# Reading a minibinder's interface with the ATP synthase epsilon chain

The starting design is a helical minibinder of 70 residues that lays its first two helices against the ATP synthase epsilon chain from Patulibacter.

Target sequence: MAHTPFRVDVLTPTGELFGGEVEQVSTRTVAGEIGILAGHAPLLGRLEPAELKLHVSDGDVKRYVQIGGYVQVAQEGNVLLLVDEAFPVEEYSVEDAKQRQEKAATRLAACDEGTEAHRLALAAKQRADALVRLADRL

Starting binder: MKELAKRVLREFAKNIKDNDDKELAHFVLRTIIPLAGPNEEEYSEFAKALKDDNFDREKFIELIEKFLSR

Structure prediction before any mutation:
Amino acid sequence: MAHTPFRVDVLTPTGELFGGEVEQVSTRTVAGEIGILAGHAPLLGRLEPAELKLHVSDGDVKRYVQIGGYVQVAQEGNVLLLVDEAFPVEEYSVEDAKQRQEKAATRLAACDEGTEAHRLALAAKQRADALVRLADRL
Amino acid sequence: MKELAKRVLREFAKNIKDNDDKELAHFVLRTIIPLAGPNEEEYSEFAKALKDDNFDREKFIELIEKFLSR
Repeated sequence: MAHTPFRVDVLTPTGELFGGEVEQVSTRTVAGEIGILAGHAPLLGRLEPAELKLHVSDGDVKRYVQIGGYVQVAQEGNVLLLVDEAFPVEEYSVEDAKQRQEKAATRLAACDEGTEAHRLALAAKQRADALVRLADRL
Repeated sequence: MKELAKRVLREFAKNIKDNDDKELAHFVLRTIIPLAGPNEEEYSEFAKALKDDNFDREKFIELIEKFLSR
């Protein structure tokens, strides 16, 4: 039996990555893995870089890599994912992730602690580290 | 897209009111607000409200509400 569909939107700074009905959303928050079905209690969760799966129907699963952000389940049941970046899982490259990690490390080392530039660079480094680690789970 | 982003922004203003997480407000500034289509002056005022030395969550929310009421 198929699960009850519900509305999901996935937004990035450049636009909407996905908009439509799905039967399940799964990904990872800082508190652990999360699976969302219709009727899920309202929540706001901070995302940790991981695979994002959108189960549109039986045999139709959209798979993305998401690089952090927030997931919200509204009181009406609509689900929103706001992500810094996301892309289809087939585009993941551990080589690209390692290059990103090296660049982030270099930029972080060039920033003075206690500045906004340092905070942004540290966050970027942490996202890159998680992206490299994702290779072990895919 | 602007209308969806404005609806999302309204919801996240509520989340910001109920949450001490400064990263949430910064995230809204860099992700949702650009999609909702502020002009340069409006965006500058949003960013000013979130500066480290003068982080003003209530002002940020006020600016969101003003923007959405247009």

From helix 1, the binder's Val8 and Phe12 cover the target's strand residues Leu80 and Leu82. From helix 2, Leu24 and Phe27 meet target Tyr70, Thr31 and Leu35 rest against target Pro13, and Arg30 forms a salt bridge with target Asp84.

All structures here are computational predictions, and all outcomes come from scoring their interfaces, with nothing measured. Each variant is made from the best design so far, the incumbent, and compared with it.

## T31V

Problem: What happens when valine replaces the similarly shaped Thr31 in binder helix 2?

Solution: The variant scores level with the incumbent and is not kept. Trading a hydroxyl for a methyl preserves contact with target Pro13 and adds its Thr12 and Asp84. Elsewhere, binder Asp52 gains target Glu116, but binder Leu24 loses a backbone hydrogen bond to target Tyr70. These changes may cancel.

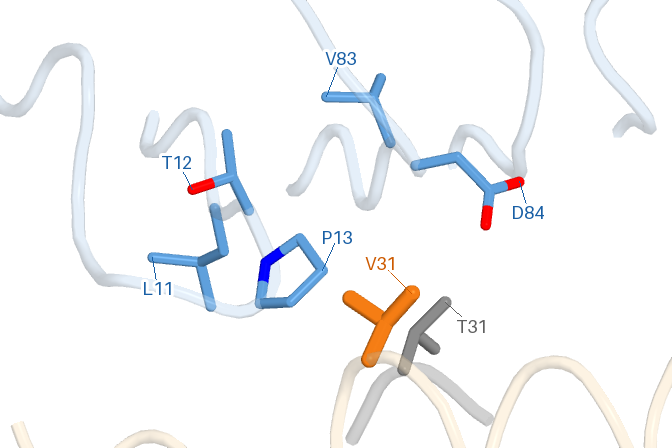
T31V, with the old side chain gray, the new one orange, and target Thr12, Pro13 and Asp84 blue. Throughout, dashed lines are the polar contacts of just the one model drawn; the discussion ignores those that don't recur across predictions.

## F27I

Problem: Can isoleucine stand in for Phe27 in binder helix 2?

Solution: The modelled interface deteriorates. The ring spans target Gly69, Tyr70, Leu82, Val83 and Asp84, whereas isoleucine reaches only Gly69. Binder Val8 and Phe12 also lose target Leu82. A broad aromatic face seems to fit this patch better than a short, branched chain.

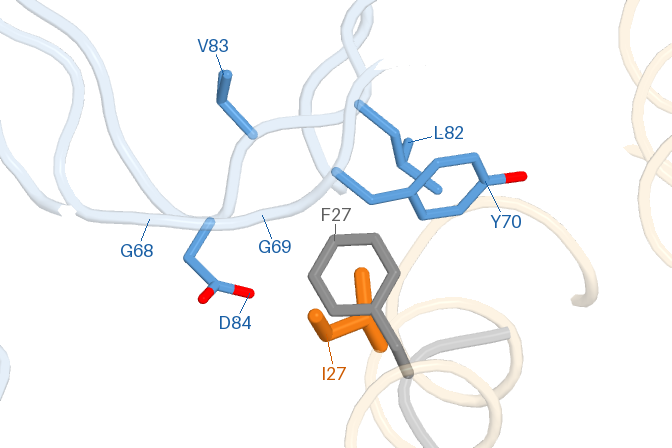
F27I beside target Gly69, Tyr70, Leu82 and Asp84.

## L24M and P38A

Problem: How does the binder fare with methionine for Leu24 in helix 2 and alanine for Pro38 in a loop?

Solution: The pair scores below the incumbent. Leu24 lies against target Tyr70, while Pro38 has no consistent partner. The variant cannot be placed reliably on the target. Removing proline may loosen the loop, but this comparison cannot separate the mutations.

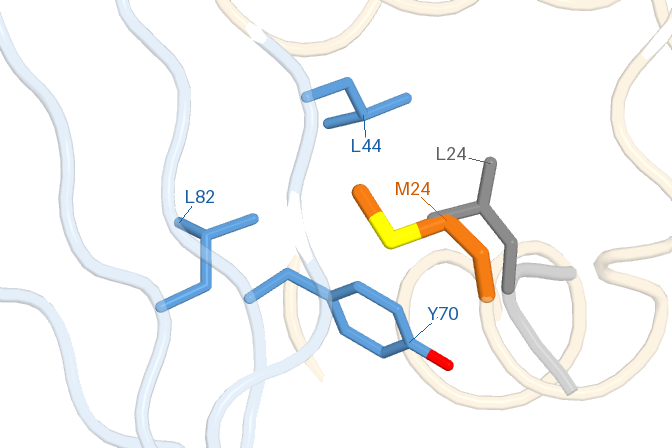
L24M near target Leu44, Tyr70 and Leu82.

## I32Y

Problem: What does tyrosine do in place of Ile32 in binder helix 2?

Solution: It is predicted to destabilize the complex. Ile32 makes a hydrophobic contact with target Leu82. A larger ring with a polar tip may fit poorly there, though the variant's placement is too uncertain to tell.

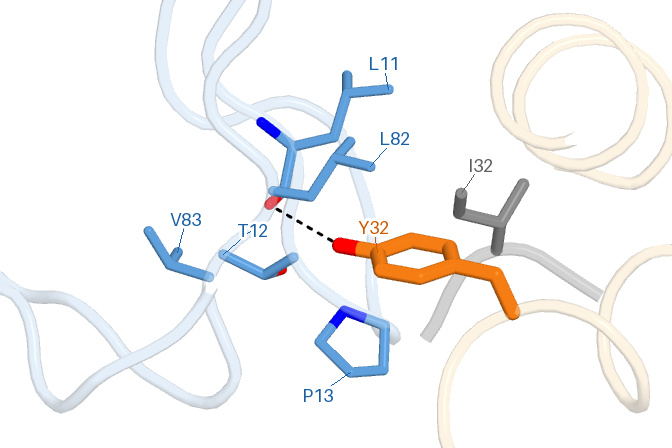
I32Y with target Leu11, Pro13 and Leu82.

## L4P

Problem: Suppose Leu4, in binder helix 1, becomes proline. What follows?

Solution: The variant scores far below the incumbent. Leu4 only grazes target Asp9, Leu11 and Glu16, so lost contact seems an insufficient explanation. Proline lacks the backbone hydrogen used in helical bonding and may distort helix 1. No dependable bound arrangement emerges.

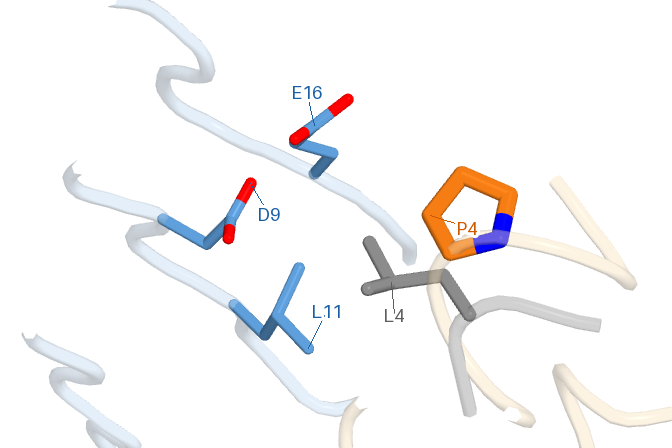
L4P near target Asp9, Leu11 and Glu16.

## N19M

Problem: What comes of exchanging polar Asn19, late in binder helix 1, for methionine?

Solution: The modelled interface deteriorates sharply. Asn19 just brushes target Leu44, and how the variant sits is unresolved. The contacts do not explain so large a loss.

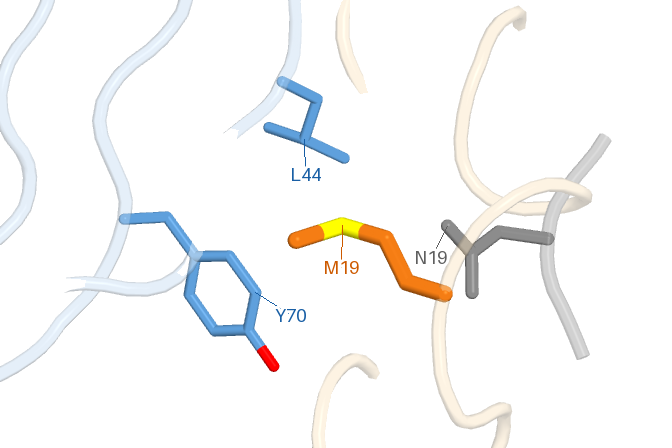
N19M laid onto the earlier design's pose, with target Leu44 and Tyr70.

## L24M and T31V

Problem: How do Met24 and Val31 behave together in binder helix 2?

Solution: The modelled interface improves, and this variant becomes the incumbent. Met24 stays against target Tyr70, although hydrogen bonds to that residue from the binder's position 24 backbone and Asp21 disappear. Val31 touches target Val83 and Asp84 as well as Pro13. Binder His26 gains target Glu116, and binder Leu35 gains target Thr12.

Broader packing plausibly outweighs the lost bonds. Since T31V alone makes no clear difference, Met24 appears to help, at least alongside valine.

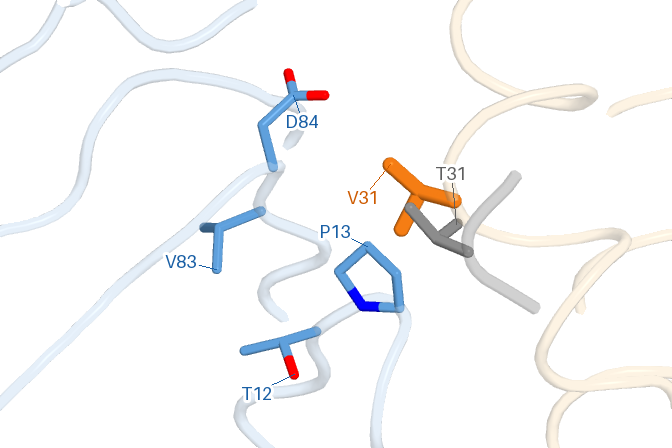
T31V among target Thr12, Pro13, Val83 and Asp84.

## V8L

Problem: What is the effect of lengthening Val8 to leucine in binder helix 1?

Solution: The mutation is predicted to stabilize the complex and is carried forward. Leu8 meets the same target residues, Leu80 and Leu82, while binder Ile32 loses contact with the latter. With no new partners, the gain may reflect fuller coverage of these hydrophobic side chains, or leucine's greater preference for helices.

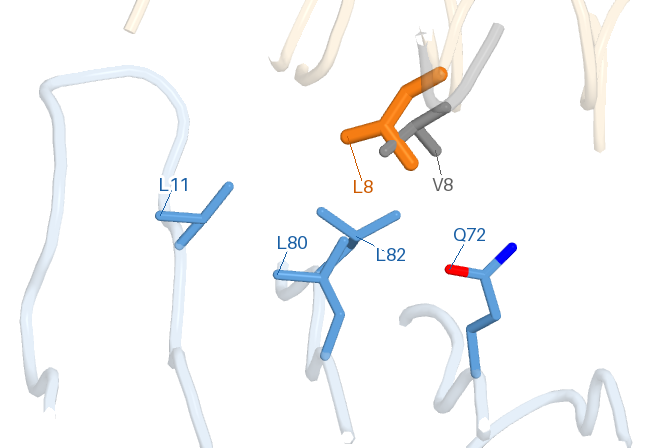
V8L beside target Leu80 and Leu82.

## L8G

Problem: And if that same binder position holds glycine?

Solution: This variant scores below the incumbent, so leucine stays. Gly8 makes a backbone hydrogen bond to target Gln72 but gives up target Leu80 and Leu82, and binder Glu11 loses its own hydrogen bond to that glutamine. Together, glycine, valine and leucine suggest that hydrophobic bulk matters here.

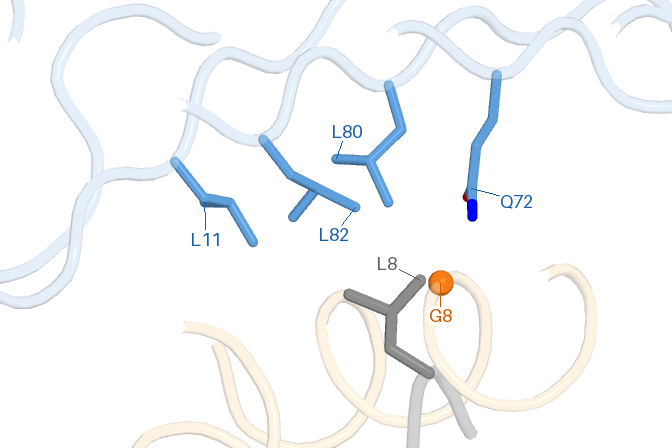
L8G with target Gln72, Leu80 and Leu82.

## M1S

Problem: What happens when the binder begins with serine instead of methionine?

Solution: The variant scores far below the incumbent. Met1 rests against target Leu11, whereas Ser1 finds no lasting contact. A short polar group probably cannot cover that leucine as a long nonpolar chain does.

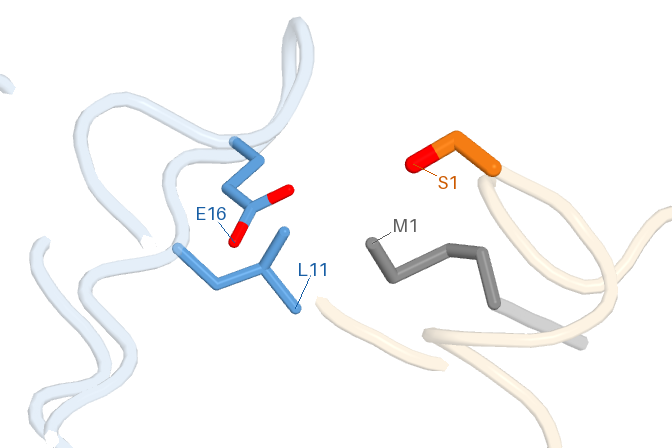
M1S near target Leu11 and Glu16.

## E23Q

Problem: How does the complex respond when Glu23, in binder helix 2, becomes neutral glutamine?

Solution: The mutation is predicted to destabilize it greatly. In the incumbent, Glu23 forms a salt bridge with target Arg46. Gln23 still touches the arginine and hydrogen-bonds to it. Because the shape hardly changes, the missing negative charge is the likely cause.

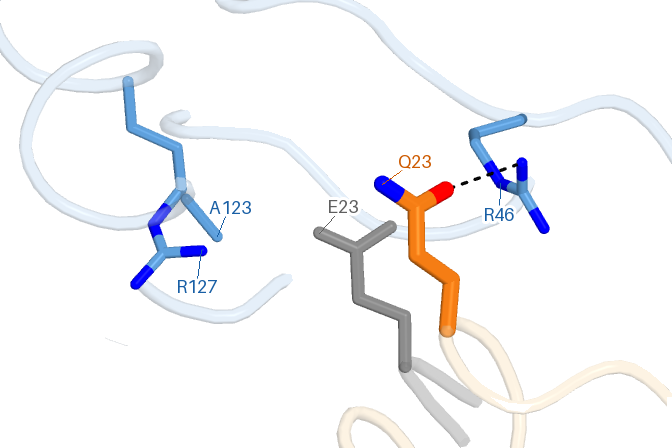
E23Q with target Arg46, Ala123 and Arg127.

## M1K

Problem: How does lysine, long and flexible, compare with the binder's Met1?

Solution: It scores below the incumbent. Lys1 touches target Gly15 instead of Leu11, while binder Ile32 regains target Leu82. As with serine, the leucine contact is lost, suggesting that nonpolar character matters along with length.

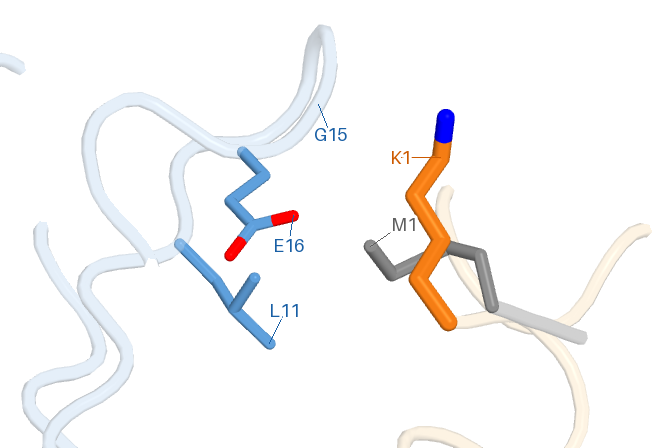
M1K near target Leu11, Gly15 and Glu16.

## K22R and V31A

Problem: What results from putting arginine at Lys22 and alanine at Val31 in binder helix 2?

Solution: The modelled interface deteriorates severely. Lys22 lies near the similarly charged target Arg119, and Val31 contacts target Pro13 and Asp84. Arginine would preserve the repulsion, and alanine offers less packing surface. However, the variant has no trustworthy placement, and neither mutation can be singled out.

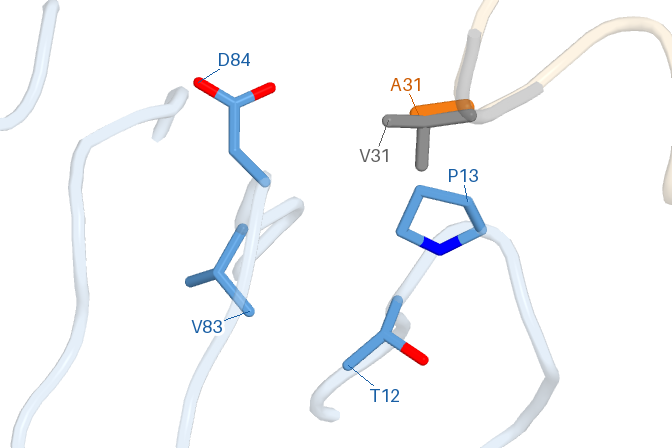
V31A among target Thr12, Pro13, Val83 and Asp84.

## D21K

Problem: What if lysine reverses the charge of the binder's loop residue Asp21?

Solution: The variant scores far below the incumbent, where Asp21 forms a salt bridge with target Arg46. Lys21 keeps no regular contact with the target, as might be expected of a positive side chain near arginine.

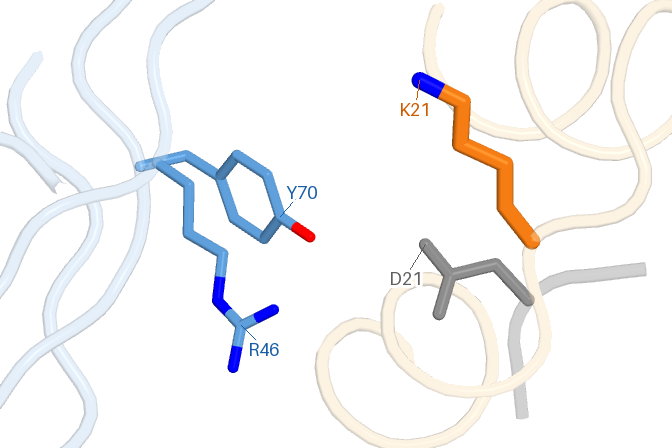
D21K beside target Arg46 and Tyr70.

## D21W

Problem: How does large, uncharged tryptophan fare in place of binder Asp21?

Solution: It too is predicted to destabilize the complex greatly. The bridge to target Arg46 disappears, and Trp21 settles on no other partner. Binder Glu11 also loses its hydrogen bond to target Gln72. Both replacements remove the carboxylate, which points to the lost salt bridge as their shared cost.

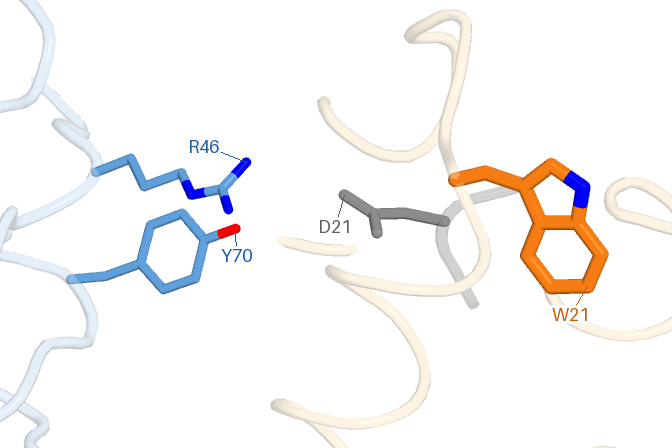
D21W beside target Arg46 and Tyr70.

## E11P

Problem: What does proline do at Glu11, midway along binder helix 1?

Solution: The modelled interface deteriorates. Glu11 hydrogen-bonds to target Gln72, while Pro11 makes no persistent contact. The missing bond and strain on the helix could both contribute.

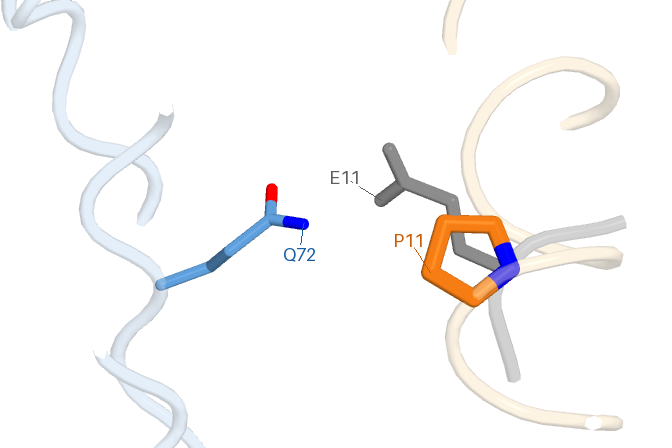
E11P near target Gln72.

## R57V

Problem: What follows when valine replaces Arg57 in binder helix 4?

Solution: The variant scores above the incumbent and replaces it. Neither side chain consistently touches the target, so contacts do not explain the gain. An indirect effect through the binder's fold or overall charge is possible.

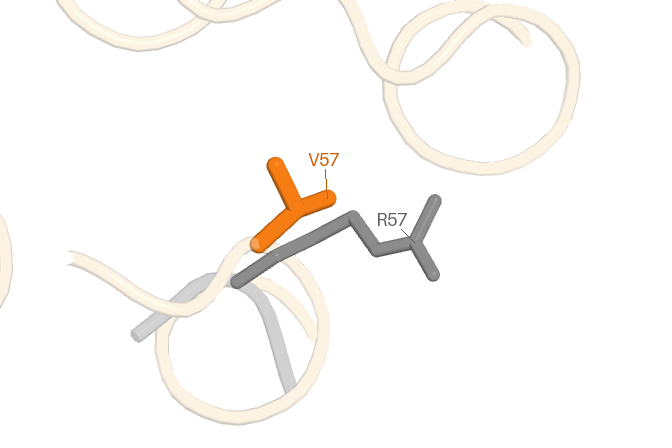
R57V, with no target residue close enough to be drawn.

## The design with V8L, L24M, T31V and R57V

The best design carries these four mutations. It scores far above the start, and its interface is predicted with confidence.

Final binder: MKELAKRLLREFAKNIKDNDDKEMAHFVLRVIIPLAGPNEEEYSEFAKALKDDNFDVEKFIELIEKFLSR

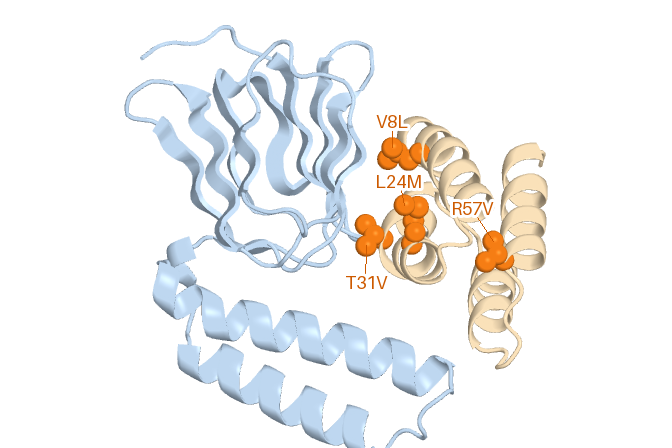
The whole final complex, with the target pale blue, the binder pale orange, and side chains that differ from the start as orange spheres.

## What this target wants from a binder

The predictions favor hydrophobic cover for the target's strands and neighboring loops. Binder position 8 does best with leucine over target Leu80 and Leu82, and position 1 with methionine against target Leu11. Position 27 prefers phenylalanine, whose ring spans target Tyr70, Leu82 and Asp84. Binder Met24 and Val31 are favored as a pair, against target Tyr70 and Pro13 respectively.

Beside this patch, the predictions strongly favor acidic side chains at binder positions 21 and 23, both paired with target Arg46. The final model also has hydrogen bonds from binder Glu11 and His26 to target Gln72 and Glu116, and a salt bridge from binder Arg30 to target Asp84, though positions 26 and 30 are untested. Away from the interface, binder Val57 is favored for unclear reasons.

The predictions argue against removing either acid facing target Arg46, even for a similar hydrogen-bonding group. In the binder, they also disfavor proline in helix 1, less bulk at positions 8 and 27, a polar residue at 1, methionine at 19 and tyrosine at 32.